A binder for this site on the bifunctional adenosylcobalamin biosynthesis protein faced a problem of mixed chemistry. Methionines, leucines and a phenylalanine offered greasy surface to cover, but among them lay charged side chains and loops with exposed backbone, polar groups that are costly to bury without a partner.

The target sequence: MQNPGILVVGGARSGKSQFAERLAIKSGLPRVYVATCEAYDDEMRARIDRHQRDRDHYWDTIEEQIDLVGVLAREAAADRVLLVDCLTLWLSNLMMQERDLELESERLCAAVADLKGPCVFVSNEVGMGIVPDNRLSRSFRDAQGRLNQDIGHICGKVVFVASGQPILLKPRQGPEIIL

The starting design, a 73-residue helical minibinder: RSKEEKREVFRKLQKFFSSDTDFDEFADFVDKDALDYFSESEILLIFKLWLIMNDNVNYKYFNETYEKIIKKR

Structure prediction before any mutation:
């Protein structure tokens, strides 16, 4: 059937993480929150704490900055839902550790294609303002854009969130777009 | 500076990417604690990552603050 992954994309402060959280809760399955950064401040701790306070909304948490592929392979199962927050910070971790972004993205795509259970992936729709650019920041933008496209191609659903409002991009609603 | 120290500083920077933080606090941290660990190219990327994750700042002020900080290099 359809791949059990859902990609949720949006800009900063779009409400994308909140939507992804609600989606996982509505599944009714045990939930695993996969944080791609360390919880250094009160907001991240409050998010984790809130996830853990409600018996019907209890979340296990995993912090994994690099080996997201290994987490998906071990933890994705038909009897639970994973929420990965987020692919953008995952890529930034890889880049700062001088990892091969193309190779690591290909490995993630293979893992997503082979998912053994439902997963929600949060990622940024990348837009840069009128700030100076350089080769490194262009490389990151390109890697993020390509990853979003490739993951979106593999996932069974893709949702864009703007101003707190989700828009289903895949599967497409409405008539076929043709010339 | 060693790769381990650089990675630790980047991990500390990530608190500013994963929360709704004040730009001035982020910029202060970069100025006081991060400049010596990253190339100029990497500092620009770090500022852009903050913007991607937060986008809660006047862009003229953002650019002026960035330029002030990298002049110290």
């Amino acid at each position: 059937m359809q791949n059990p992954g859902i990609l949720v994309v949006g800009g900063a402060r779009s409400g994308k993480s909140q939507f992804a959280e609600r989606l996982a809760i509505k599944s009714g399955l045990p939930r695993v929150y996969v944080a791609t950064c360390e919880a250094y401040d009160d907001e991240m701790r409050a998010r984790i704490d809130r996830h853990q306070r409600d018996r019907d909304h209890y979340w296990d948490t995993i912090e994994e900055q690099i080996d997201l592929v290994g987490v998906l392979a071990r933890e994705a199962a038909a009897d639970r839902v994973l929420l990965v927050d987020c692919l953008t910070l995952w890529l930034s971790n890889l880049m700062m550790q001088e990892r091969d972004l193309e190779l690591e993205s290909e490995r993630l795509c293979a893992a997503v294609a082979d998912l053994k259970g439902p997963c929600v992936f949060v990622s940024n729709e990348v837009g840069m303002g009128i700030v100076p650019d350089n080769r490194l920041s262009r490389s990151f933008r390109d890697a993020q854009g390509r990853l979003n496209q490739d993951i979106g191609h593999i996932c069974g659903k893709v949702v864009f969130v703007a101003s707190g409002q989700p828009i289903l991009l895949k599967p497409r609603q409405g008539p076929e777009i043709i010339l | 500076r060693s790769k381990e120290e650089k990675r630790e500083v980047f991990r500390k920077l990530q608190k500013f990417f994963s929360s709704d933080t004040d730009f001035d606090e982020f910029a202060d941290f970069v100025d006081k604690d991060a400049l010596d660990y990253f190339s100029e190219s990497e500092i620009l990327l770090i500022f852009k990552l903050w913007l991607i994750m937060n986008d809660n700042v006047n862009y003229k002020y953002f650019n002026e603050t960035y330029e002030k900080i990298i002049k110290k290099r």

All structures and binding effects here were computed predictions, with nothing measured. The binder met the target mainly through its first and third helices. Each trial edited the best design so far, called the reference, and was compared with it.

Trial 1 was S18P+S41K, and predicted recognition of the target deteriorated sharply. The variant could not be placed with confidence. Binder S18, in a loop, had only grazed the target, while S41 on helix 3 had made a backbone hydrogen bond to target N134 and rested on L136. Proline could have strained the loop, or lysine could have been repelled by target R135, but the pair left the cause open.

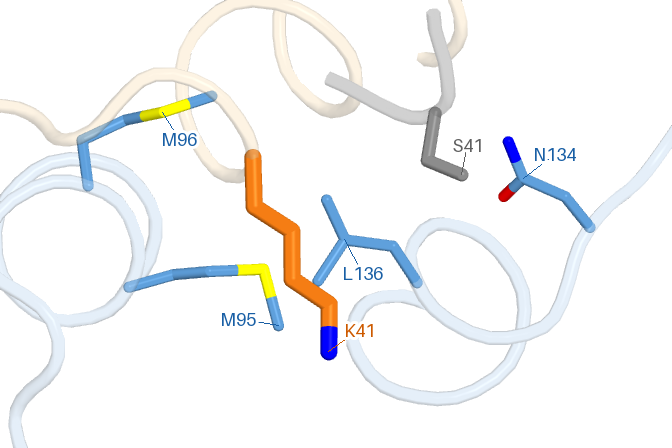
S41K laid onto the earlier design's pose near target M95, M96, N134 and L136, with the old side chain gray, the new one orange and target residues blue. Here and below, any dashes link polar atoms that lie close in one sampled model; only those that persist from model to model count as bonds in the text.

For S41E+L45F in trial 2, the model expected binding to rise. Binder E41 kept the backbone hydrogen bond to target N134 and added a salt bridge with R135 and a hydrogen bond to the L136 backbone. Also on helix 3, F45 covered the same target residues as leucine had: M95, M96, L136 and F140. An acid beside an arginine and a larger ring on a greasy patch both made chemical sense, though neither could claim the gain alone. This variant became the reference.

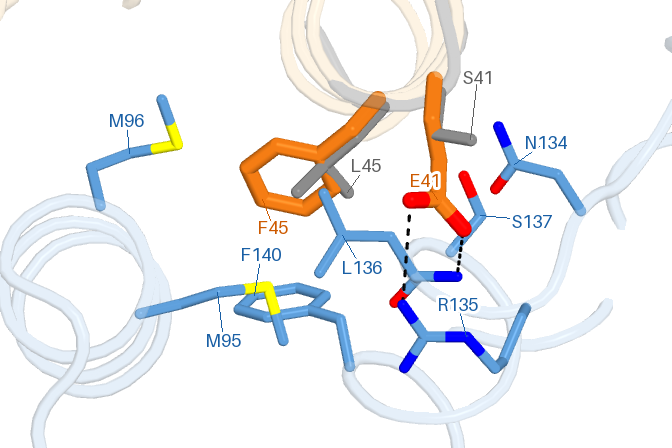
L45F and S41E beside target M95, M96, N134, R135, L136, S137 and F140.

With E41T+L51W in trial 3, the modelled interaction suffered badly. Threonine held on to target N134 but lost the salt bridge to R135 and the contacts with L136. Further along helix 3, the tryptophan lay against target I130, where leucine had touched V131. Removing the acid was a plausible cause, although the bulky ring might have contributed.

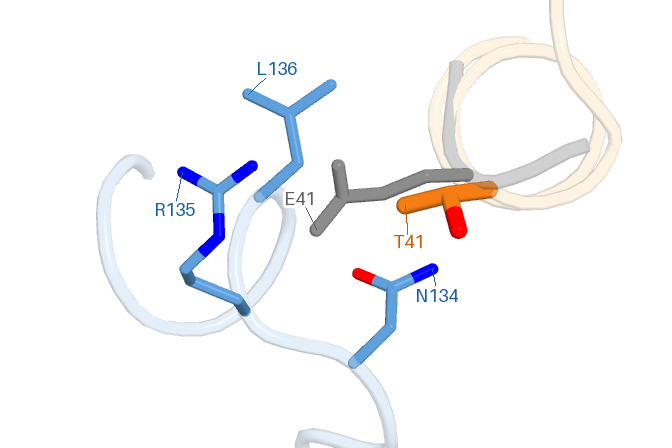
E41T with target N134, R135 and L136.

The predicted outcome for E42D in trial 4, set against the reference, was a loss. Binder E42 on helix 3 had leaned on target M96 and L136, whereas aspartate hardly reached L136 and no longer packed on M96. The charge was the same and the chain one carbon shorter, which suggested that the useful part of glutamate had been its nonpolar stem.

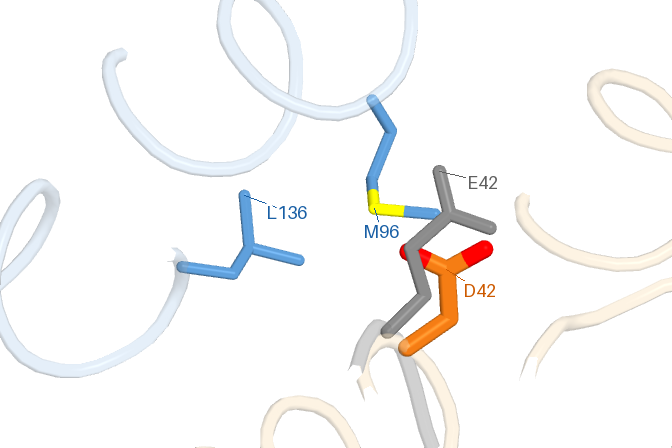
E42D with target M96 and L136.

Edited by N56Y in trial 5, the binder was expected to hold the target far less strongly. N56, in the loop after helix 3, had rested against target R13. Tyrosine found no lasting contact, and the backbone hydrogen bond from binder I52 to target N124 disappeared too. The larger side chain may have unsettled the end of the helix.

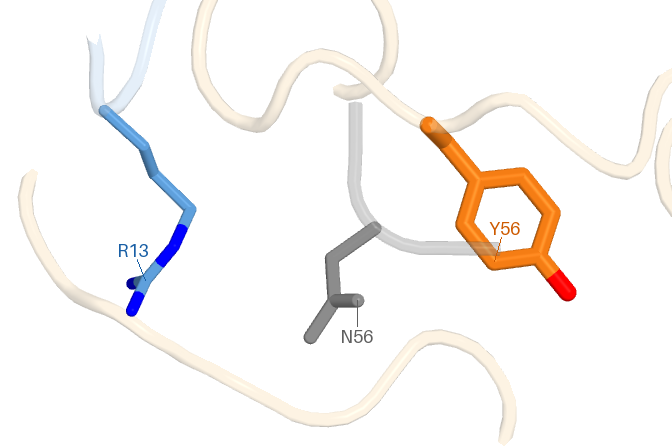
N56Y near target R13.

When N54Q was made in trial 6, computed recognition deteriorated steeply. Binder N54, at the end of helix 3, had only brushed target A12 and R13, yet lengthening it by one carbon left no reliable model of the complex. Such faint contacts did not explain the result.

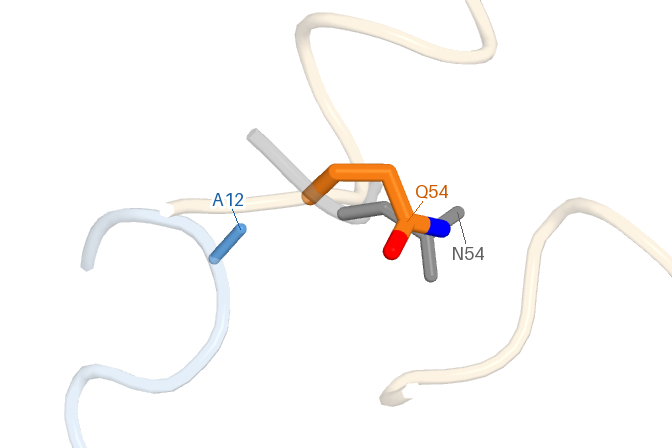
N54Q near target A12.

For F17Y+E42R in trial 7, the model expected binding to fall. Binder F17 on helix 1 had packed against target L89, but tyrosine kept no stable contact. R42 hydrogen-bonded to the backbone of target M95 and lay along M96, E98 and L136. The binder also shifted, gaining a salt bridge from its K6 to target E98 and losing the one from its D20 to target R13. Good local contacts for the arginine evidently did not ensure a better interface overall.

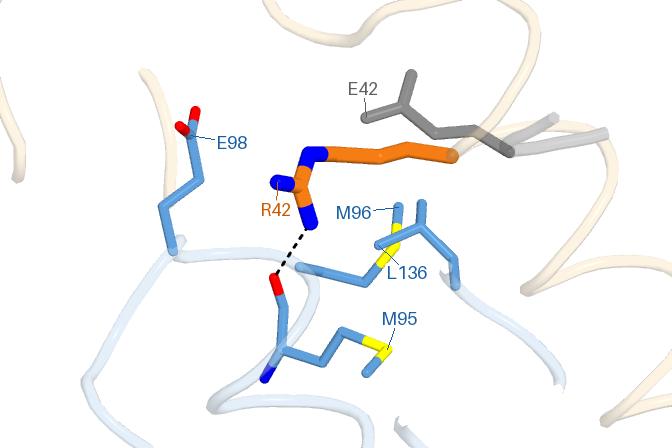
E42R with target M95, M96, E98 and L136.

The predicted interaction also suffered with D20E+E42R in trial 8. Arginine made the same contacts, and the binder shifted again. In the loop after helix 1, E20 failed to keep aspartate's salt bridge with target R13, and the unedited binder F17 came off target L89. Two similar shifts cast suspicion on the shared arginine, but it was never tried alone.

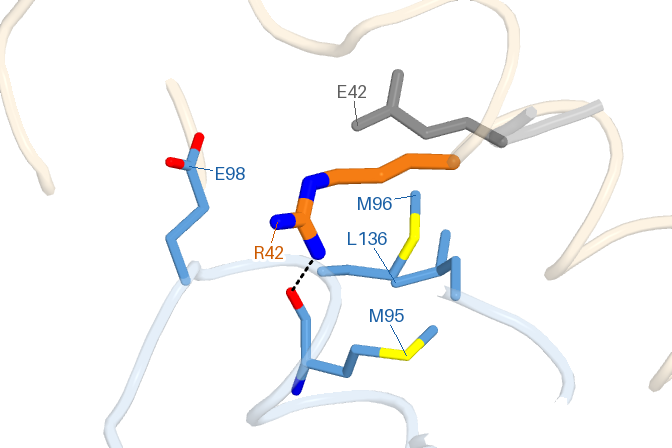
E42R, from the variant that also carried D20E, beside target M95, M96, E98 and L136.

For F10I+S18V in trial 9, the computed outcome was a loss. Valine gave the binder's loop new packing on target C37 and M44. On helix 1, however, F10 had spanned target S92 and M96, and isoleucine reached only M96. Binder R7 and F38 also lost their hold on target Q97 and M96, respectively. The smaller residue at 10 may have loosened this region by more than the valine could repay.

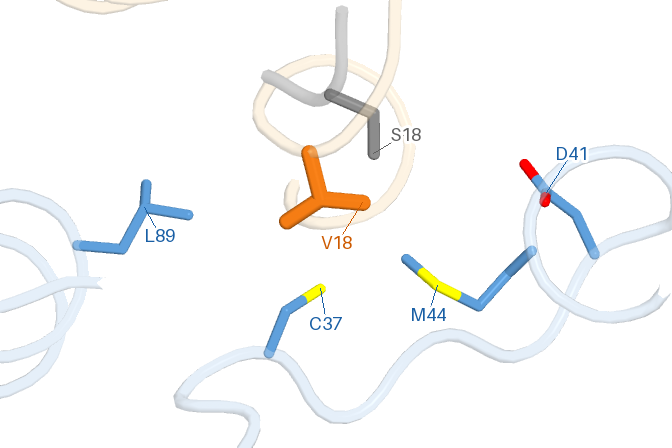
S18V with target C37, D41, M44 and L89.

Edited by Y59Q in trial 10, the binder was predicted to bind about as strongly as before. Y59 on helix 4 had lain against target I130, while glutamine merely skimmed V131. That ring contact seemed to contribute little, and the reference kept its tyrosine.

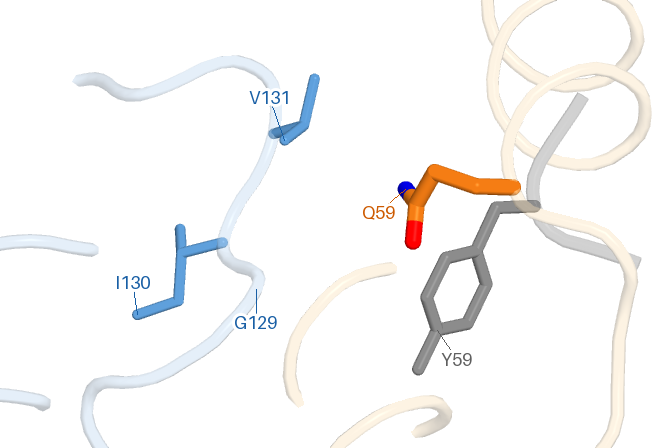
Y59Q beside target G129, I130 and V131.

With F45L+F62V made in trial 11, predicted recognition deteriorated. The restored leucine touched the same target patch as phenylalanine, but binder E41 lost its hydrogen bond to the target L136 backbone. On helix 4, valine fell short of target V131, which F62 had covered. Both edits removed nonpolar bulk, so the loss could not be pinned on either ring.

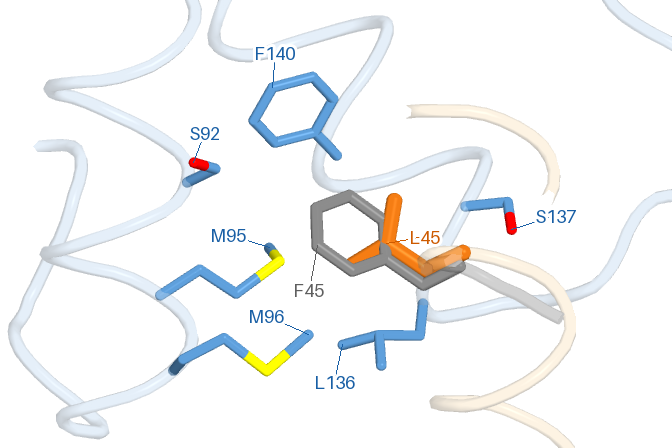
F45L with target S92, M95, M96, L136, S137 and F140.

For I52F in trial 12, the model expected binding to fall. Binder I52, late in helix 3, had packed on target N124, V126 and F140. Phenylalanine kept N124, including the backbone hydrogen bond, and F140, but exchanged V126 for T88 and E125. The branched aliphatic chain probably fitted this spot better than a flat ring reaching toward polar residues.

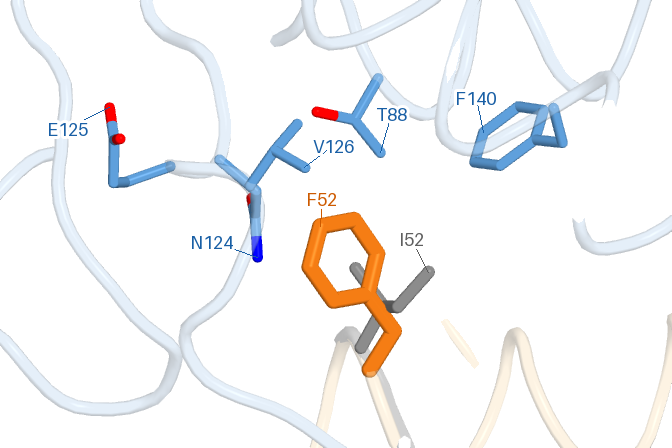
I52F among target T88, N124, E125, V126 and F140.

The modelled interaction suffered heavily with E41M in trial 13, and no dependable placement of the binder emerged. Methionine has comparable reach to glutamate but cannot pair with target R135 and is a poor partner for the L136 backbone. This single edit supported the idea that the acid mattered, although the starting serine had shown that a charge was not required for docking.

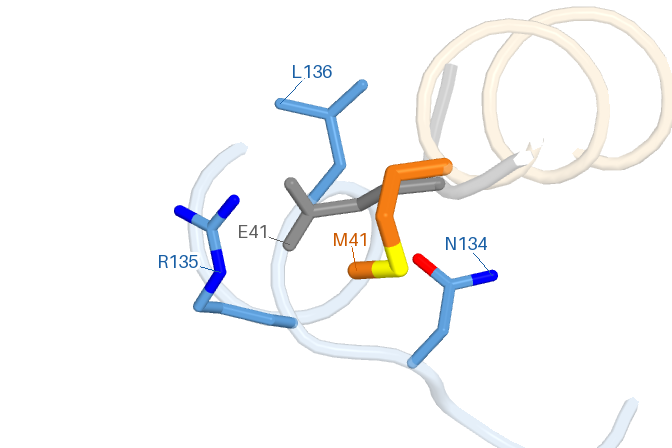
E41M near target N134, R135 and L136.

The predicted outcome for K48W in trial 14 was a wash. Binder K48, midway along helix 3, had touched target V131 and S137 and hydrogen-bonded to the P132 backbone. Tryptophan bonded to the I130 backbone instead and spread over V131, P132, S137, F140 and R141. Meanwhile binder R7 and Q14 on helix 1 lost contacts, perhaps cancelling any benefit of the wider footprint. The reference kept lysine.

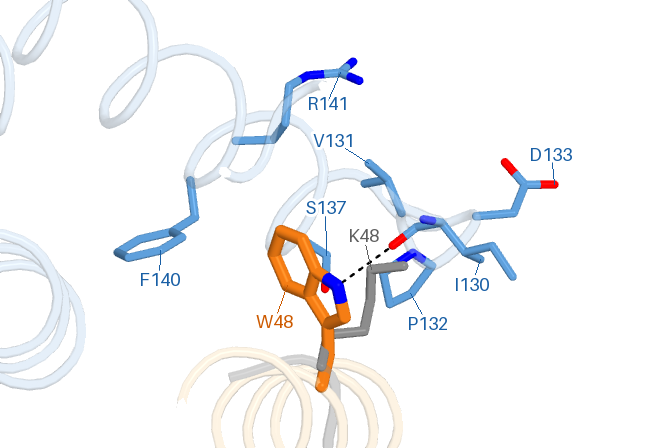
K48W with target I130, V131, P132, D133, S137, F140 and R141.

Edited by L49H in trial 15, the binder was expected to bind much less strongly. L49 on helix 3 had nestled against target L89, S92 and F140. Histidine gained a hydrogen bond to S92 and stayed against F140, but lost L89. One hydrogen bond was probably poor payment for burying a polar ring in mostly greasy surroundings.

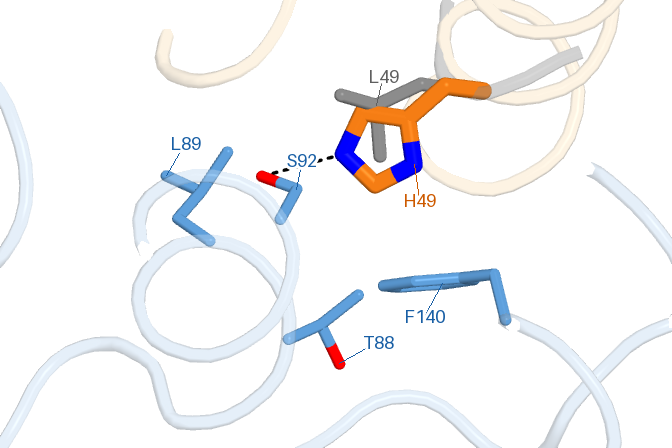
L49H among target T88, L89, S92 and F140.

When E42W was made in trial 16, predicted recognition improved greatly. Tryptophan kept glutamate's contacts with target M96 and L136 and extended them to M95. A broad, uncharged ring likely suited these flexible nonpolar side chains, and it removed an acid from the vicinity of target E98. That reading also fitted the poorer showing of aspartate and both arginine variants. Elsewhere, binder F17 gained a backbone hydrogen bond to target Y40, while binder Q14 lost its bonds to target E38 and Q65. This variant became the reference.

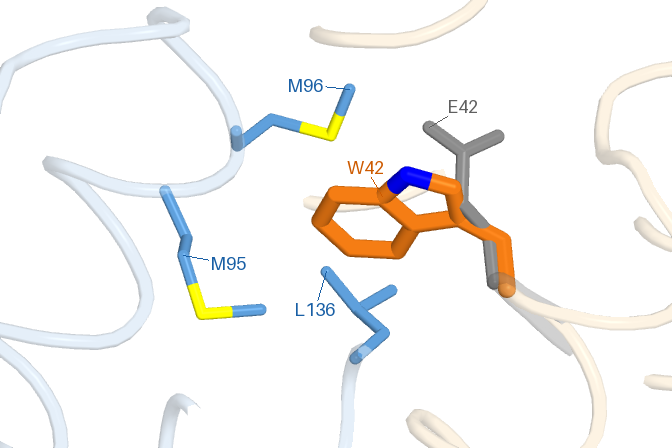
E42W against target M95, M96 and L136.

For Q14K in trial 17, the model expected binding to fall sharply. Binder Q14 on helix 1 had packed on target C37 and hydrogen-bonded to N93, and with lysine there the complex could not be modelled confidently. A neutral amide can both donate and accept hydrogen bonds, so a charged donor may have been a poor substitute here.

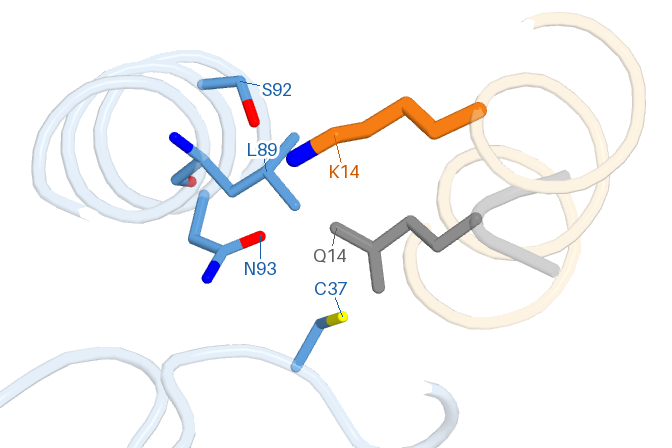
Q14K laid onto the earlier design's pose near target C37, L89, S92 and N93.

The best design overall came from trial 16 and carried S41E+E42W+L45F. It was predicted to bind far better than the start, with a confidently modelled interface.

Its sequence: RSKEEKREVFRKLQKFFSSDTDFDEFADFVDKDALDYFSEEWILFIFKLWLIMNDNVNYKYFNETYEKIIKKR

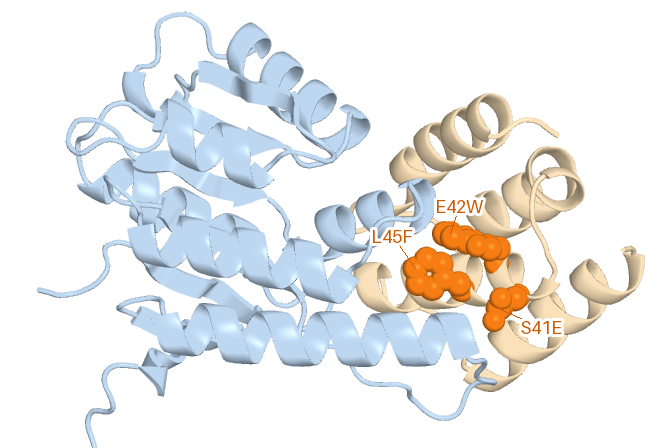
The whole final complex, with the target pale blue, the binder pale orange and the side chains that differ from the start as orange spheres.

For this target, the predictions favored a nonpolar face on binder helix 3: tryptophan at 42 over target M95, M96 and L136, leucine at 49 against target F140, and isoleucine at 52 beside target V126. Phenylalanine at 45 belonged to that face, and rings at 10, 17 and 62 flanked it, though these were only tested in paired edits.

Around the nonpolar face, the predictions favored particular polar side chains. Binder glutamate 41 bonded to target N134 and the L136 backbone, although its R135 salt bridge was not evident in the final model. Glutamine 14 paired with target N93, asparagines at 54 and 56 fared much better than their larger replacements, and aspartate 20 bridged to target R13. Binder positions 48 and 59 each tolerated a very different residue.

The changes to avoid, by these predictions, were methionine at 41, aspartate and possibly arginine at 42, a polar ring at 49, an aromatic one at 52 and lysine at 14. Extra bulk was favored where it covered the target's methionine patch, and brought no gain at binder positions 48, 52, 54 or 56.